# Substitutions in a minibinder against ORF3

The target is ORF3.

Target sequence: MGTEICDRITAEDWVEMAAESVGVSLEFAYAHLSHDDMRDLETGYLSFDVLESYLAMQAKQARTGGQAS

Starting minibinder: QNPISYSTLQRIQRNIRYLVRFARRNPRRFRRIYRRNRRAILQAYLILKANLAQLSEETRSVLRAMLEIILEVEAEDEDLDEELEELLRRVLA

The predicted pose of the binder on its target:
Amino acid sequence: MGTEICDRITAEDWVEMAAESVGVSLEFAYAHLSHDDMRDLETGYLSFDVLESYLAMQAKQARTGGQAS
Amino acid sequence: QNPISYSTLQRIQRNIRYLVRFARRNPRRFRRIYRRNRRAILQAYLILKANLAQLSEETRSVLRAMLEIILEVEAEDEDLDEELEELLRRVLA
């Protein structure tokens, strides 16, 4: 009967929150997330703390990688 | 009555904890997210409320914080459809 278990905030809104928390653009965030990552966010297989940490790490790498690597 | 699975309950707890943290740091941004996802957030709150005995003290504290945030946002909004009004009434009961 309409008993969907709903913590179904969309993957897009989760990414928006994570990007805001890290201080990166949505464009940057999407450039580092695959279609499978987005699916895992919607199903809960990818935790949002991991997403945030992952984006933070990618942002650090982009700042240093643009110089050294 | 079918009890919620442990893994689903854990996922909902994890998500609510994240939302409270985000809302505290980004209150204006959270209001926008909340409004787009009002049904989902209210339903998640109700699931945790129905399972209080299974929640840690830390999670119960997070749930109280989420209620305060919900009340703050809803005090500013006046136009809700009937389904959302019913969900909100159940949250407040």

All structures and binding outcomes described here are computed predictions, and none has been measured experimentally.

## N37→E

The starting sequence is the first working design, and N37→E, in binder helix 2, ranks far below it. The asparagine lies against target I9 and hydrogen-bonds to target D13, whereas the glutamate variant cannot be placed reliably on the target. The likely cause is a negative charge replacing a hydrogen-bond donor beside an aspartate.

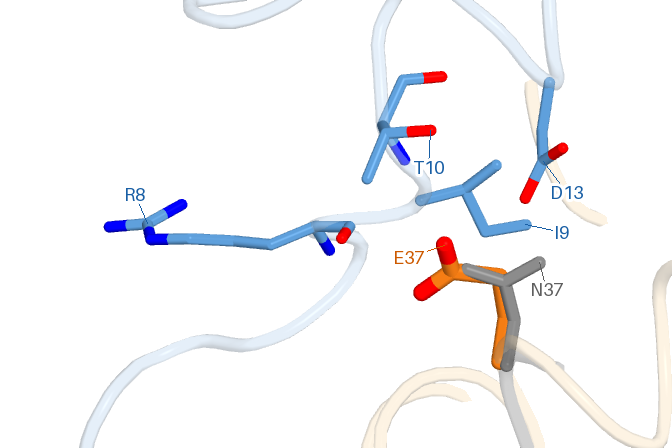
N37→E laid onto the earlier design's pose, with the old side chain gray, the new one orange, and target R8, I9, T10 and D13 blue. These views use one predicted model apiece and draw its polar contacts as dashes; a bond that most other predictions lack is treated as absent in the text.

## R11→V + I33→Y

Together, R11→V + I33→Y are predicted to be severely damaging. On helix 1, R11 forms a salt bridge with target D7 and touches target G44; on helix 2, I33 fits against target D13, E16 and M17. The variant has no dependable binding mode. Tyrosine may be too bulky here, but either substitution could be responsible.

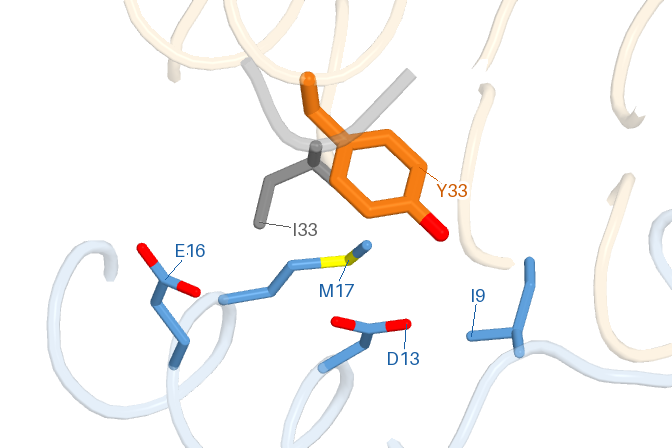
I33→Y with target I9, D13, E16 and M17.

## T8→W + Y18→I

The helix 1 pair T8→W + Y18→I ranks about level with the working design and is not kept. Tryptophan meets target I5 as threonine does. Isoleucine retains the tyrosine's contact with target F48 but not W14. Binder R11 also loses its bridge to target D7, and binder N15 leaves target F48, suggesting that these contacts are dispensable.

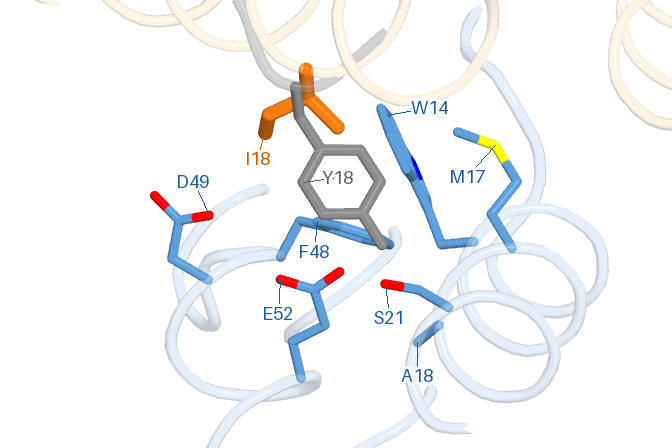
Y18→I with target W14, M17, F48 and E52.

## R11→H + N15→L

R11→H + N15→L, both in helix 1, are predicted to be tolerated, leaving the working design unchanged. Histidine gives up the arginine's contacts and only grazes target R8 and F48. Leucine stays against target W14 but lacks the asparagine's hydrogen bond to target D7 and its contact with F48. Binder R21 also loses its bridge to target D49. Polar links from this helix to D7 appear to matter little.

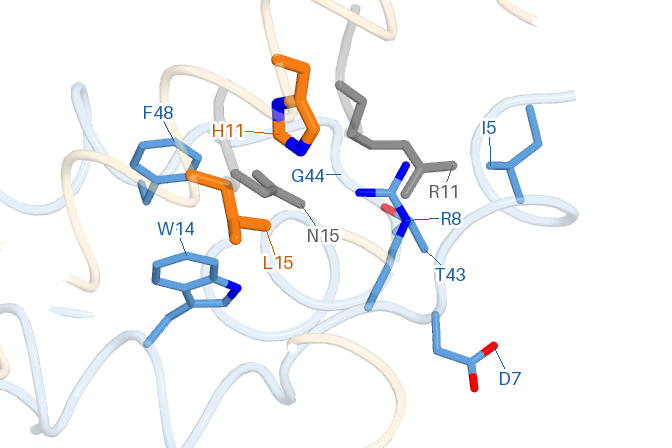
R11→H + N15→L with target D7, R8, W14, G44 and F48.

## F22→L

With F22→L, the design is far less likely to bind, by the model. The helix 1 phenylalanine rests on target M17 and E20, and with leucine no convincing complex emerges. Since leucine is also hydrophobic, the ring's broad, flat surface is probably what suits this site.

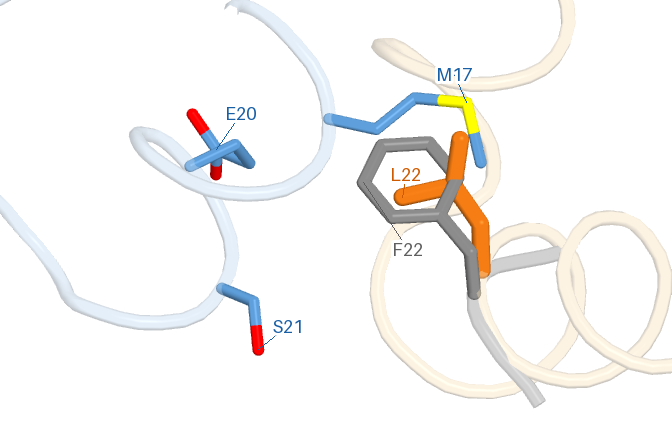
F22→L with target M17, E20 and S21.

## R36→N

R36→N, in helix 2, leaves the ranking about where it is and is not adopted. Arginine's salt bridges with target D13 and E16 give way to a faint touch on D13. Binder I33 loses target E16, while binder A44 gains contact with target D7, which may offset some of the loss.

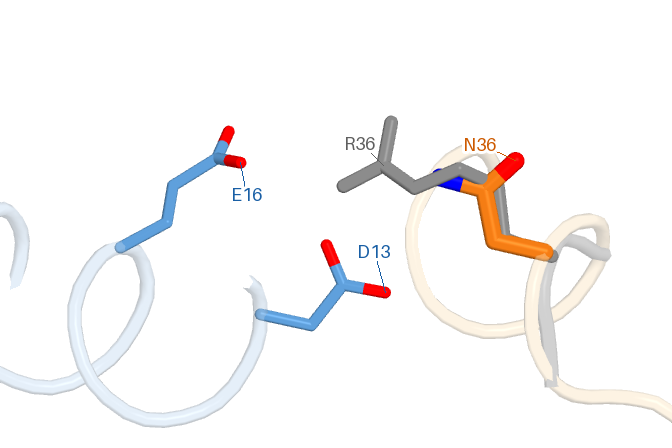
R36→N with target D13 and E16.

## Q43→W

By the model, Q43→W is about as likely to bind as the working design, which stays in place. The helix 2 glutamine touches target C6, but tryptophan finds no lasting partner. Elsewhere, binder Y18 picks up target E52. The glutamine's contact seems to contribute little.

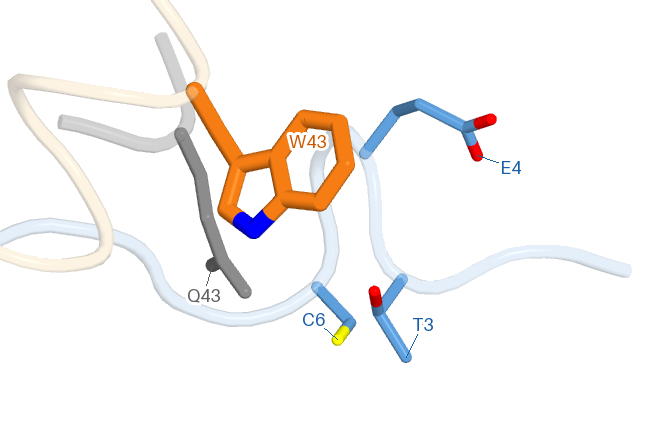
Q43→W with target T3, E4 and C6.

## N15→D

N15→D ranks higher and becomes the working design. Aspartate keeps this helix 1 position against target W14 and F48 but drops the hydrogen bond to target D7. That target residue now forms its salt bridge with binder R39 instead of binder R11. The added negative charge may steer D7 toward a more favorable pairing on helix 2.

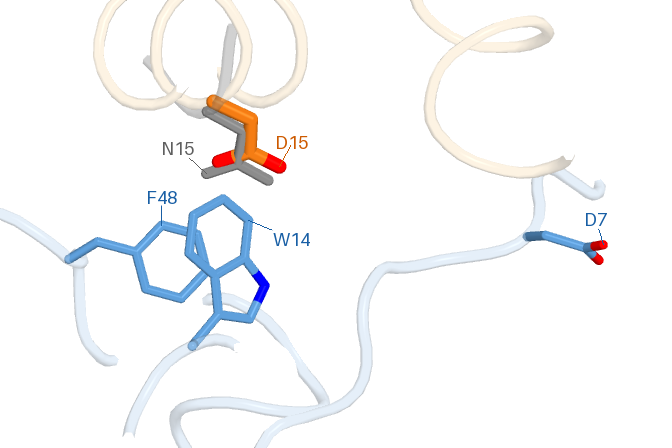
N15→D with target D7, W14 and F48.

## R36→Q

R36→Q is predicted to be damaging. Glutamine only brushes target D13, the arginine's bridges to target D13 and E16 disappear, and binder I33 loses E16. Removing a positive charge from this acidic patch is a plausible cost. However, asparagine is tolerated with the same losses in the starting design, so the cost may depend on the replacement or the surrounding sequence.

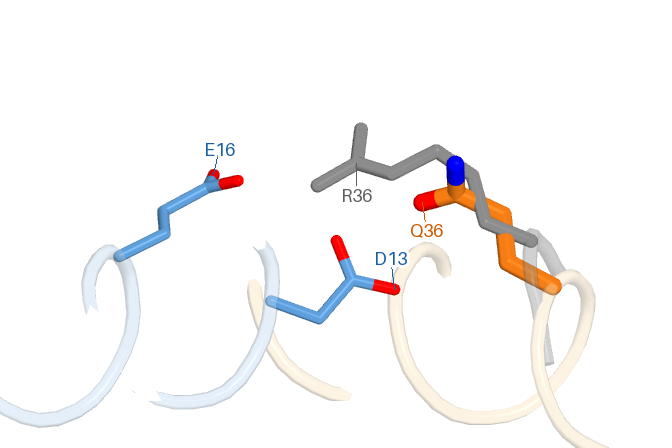
R36→Q with target D13 and E16.

## R14→F + R39→F

The variant R14→F + R39→F ranks lower. On helix 1, R14 lies against target S47, while F14 makes no persistent contact. On helix 2, R39 bridges to target D7, which F39 scarcely reaches. Aromatic rings seem poor replacements beside these polar residues, though the cost cannot be assigned to either position.

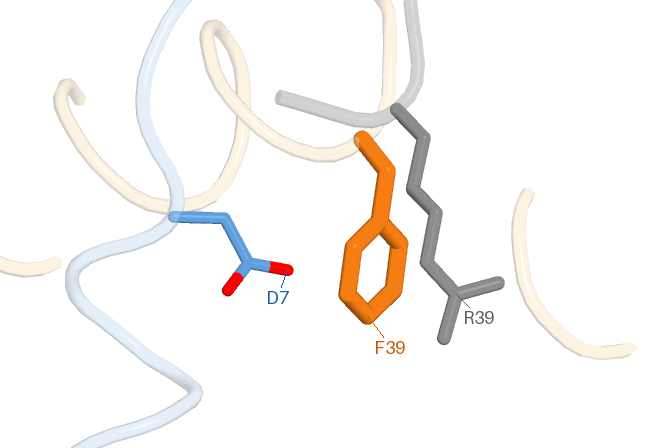
R39→F with target D7.

## F22→R + I33→T

F22→R + I33→T make binding far less likely, by the model. Both original side chains, from helices 1 and 2, cover target M17, and the variant has no reliable docked position. A charged residue and a small polar one presumably dismantle this hydrophobic cover, although their separate effects are unknown.

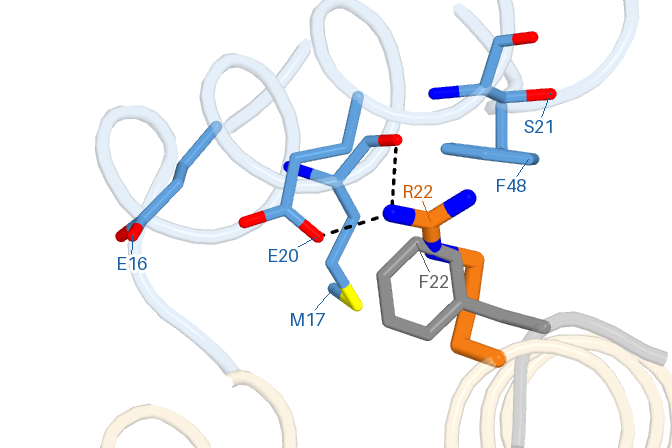
F22→R with target E16, M17, E20, S21 and F48.

## R39→H + I41→Y

Heavy damage is predicted for R39→H + I41→Y, both in helix 2. R39 bridges to target D7 and I41 sits against target I9, but neither replacement holds a contact. Binder Y18 also loses target M17. Histidine is shorter than arginine and mostly neutral, and tyrosine may not fit where isoleucine does, so both could contribute.

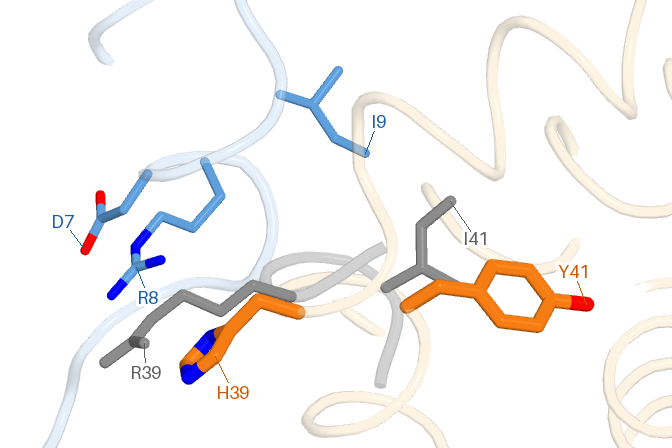
R39→H + I41→Y with target D7, R8 and I9.

## D15→W

D15→W ranks below the working design. Tryptophan preserves the aspartate's packing against target W14 and F48 and also reaches target C6, so lost contacts do not explain the result. The aspartate's charge or small size may be worth more than the added surface.

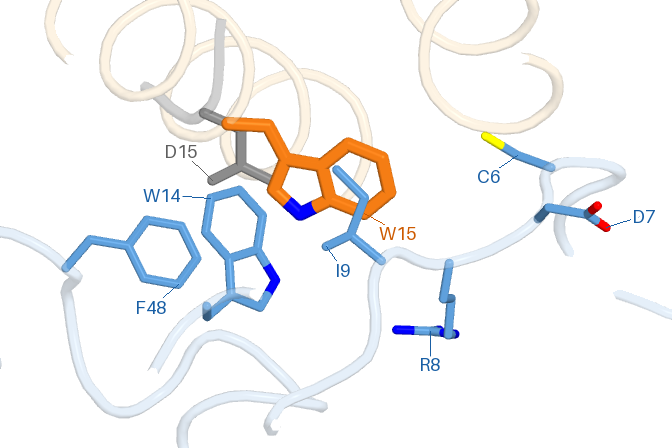
D15→W with target C6, D7, R8, W14 and F48.

## Y18→A

Y18→A is predicted to be strongly advantageous and joins N15→D in the working design. The helix 1 tyrosine contacts target W14, M17, F48 and E52, with a hydrogen bond to E52, whereas alanine touches only F48. The contacts alone do not account for the gain. One possibility is that a very small side chain lets the helix settle more easily, a relief that the larger isoleucine may not offer.

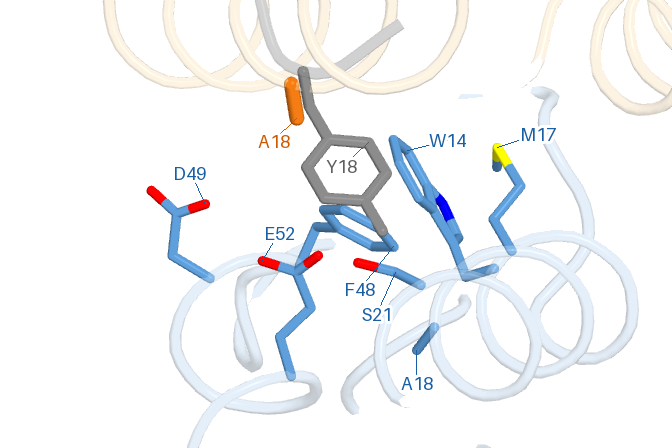
Y18→A with target W14, M17, F48 and E52.

## I12→H + I41→Y

With I12→H + I41→Y, the design ranks far lower. I12, in helix 1, has no regular target partner, and histidine only skims target C6. Tyrosine again loses the contact that I41 makes with target I9. Binder D15 gains a bridge to target R8, while binder R29 stops packing against target E20. Suspicion falls on I41→Y, shared by both steep drops involving this position, but it is never tested alone.

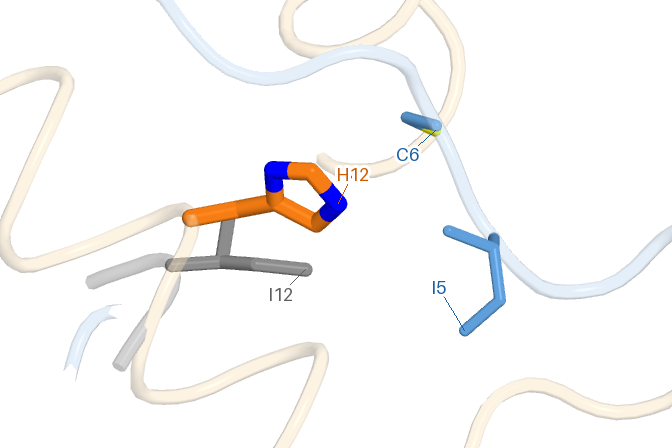
I12→H with target I5 and C6.

## R21→N + Q43→F

By the model, R21→N + Q43→F is less likely to bind. On helix 1, R21 bridges to target D49 and E52, and the short, neutral asparagine reaches neither. Binder position 43 has no stable contact before or after, and binder R29 loses its packing against target E20. The missing salt bridges are the likelier cause.

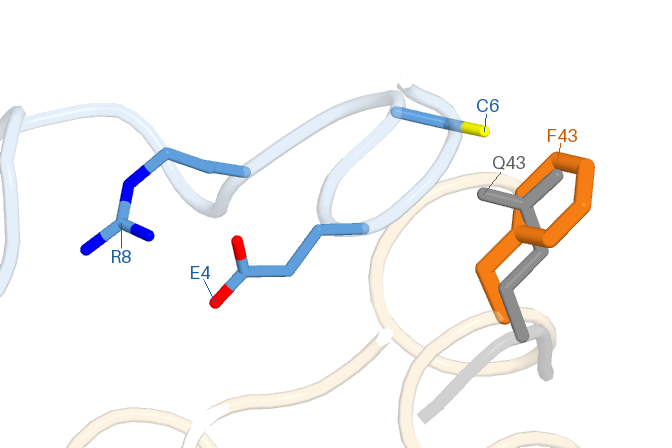
Q43→F with target E4, C6 and R8.

## R11→I + R29→H

R11→I + R29→H ranks higher, and both substitutions enter the working design. Isoleucine touches target G44 from helix 1, as arginine does. On helix 2, histidine stays against target E16 and E20, exchanging salt bridges with them for a hydrogen bond to E16. Shorter, less flexible side chains may make similar contacts at lower cost, but neither substitution can be credited alone.

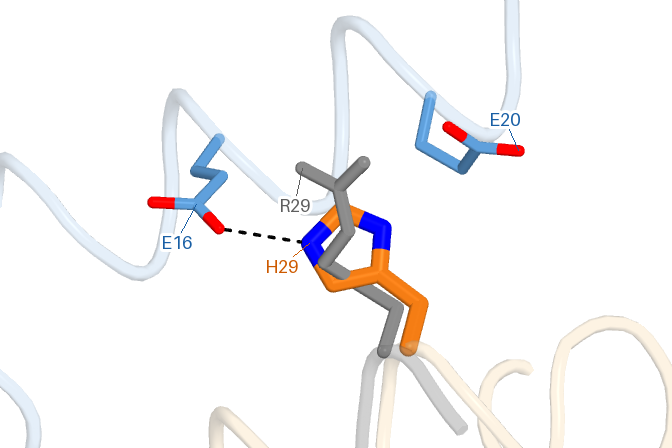
R29→H with target E16 and E20.

## N26→H + V73→I

N26→H + V73→I is predicted to be tolerated, with no clear gain, and is not carried forward. In a binder loop, N26 hardly reaches target E20, while histidine hydrogen-bonds to it and lies against both E20 and target S21. Position 73, in helix 3, has no consistent target contact with either side chain. The added loop contacts apparently bring little.

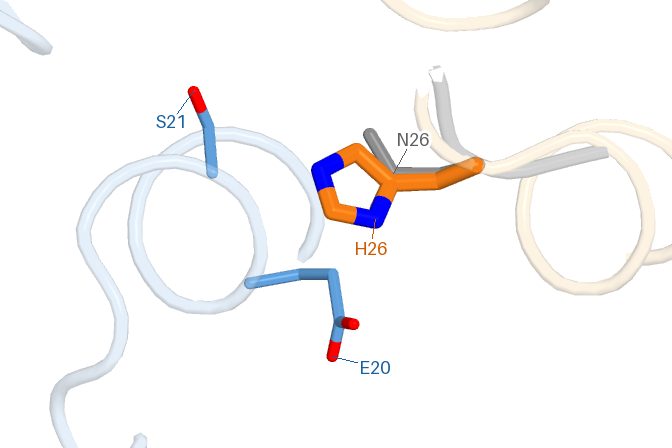
N26→H with target E20 and S21.

## The resulting design

The best design carries R11→I + N15→D + Y18→A + R29→H. It ranks far above the starting sequence, and its interface is predicted with confidence.

Final sequence: QNPISYSTLQIIQRDIRALVRFARRNPRHFRRIYRRNRRAILQAYLILKANLAQLSEETRSVLRAMLEIILEVEAEDEDLDEELEELLRRVLA

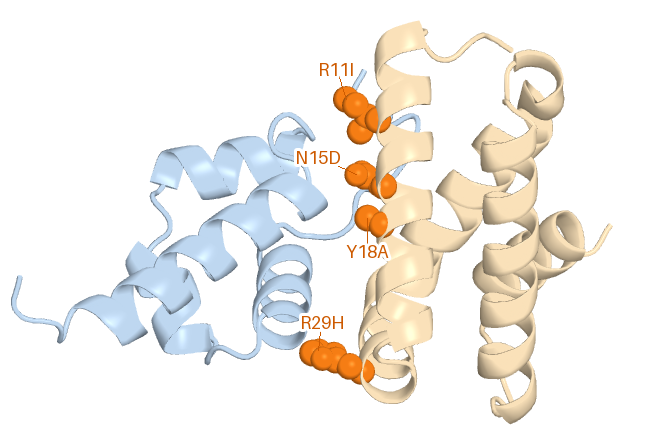
The whole final complex, with the target pale blue, the binder pale orange, and side chains that differ from the start as orange spheres.

## What ORF3 wants from a binder

The predictions favor a hydrophobic center in which binder L19, F22, I33 and I41 cover target I9, W14 and M17. The evidence is most direct for phenylalanine at 22. Support for isoleucine at 33 and 41 comes from paired substitutions, and L19 is untested. Near target W14 and F48, the favored residues are small: alanine at 18 and aspartate at 15, which bridges to target R8 in the final model.

Around this center, the predictions favor positive or hydrogen-bonding partners for the target's acids. Binder R21 meets target D49 and E52, binder R39 meets target D7, and binder R36 and N37 meet target D13. Arginine is not needed everywhere, since I11 and H29 are favored as a pair.

The predictions argue against glutamate at binder position 37, loss of the ring at 22, tryptophan at 15, tyrosine at 18, and probably tyrosine at 33 or 41. Binder positions 8, 26 and 43 look more permissive, and extra contacts alone are a poor guide to a higher-ranking design.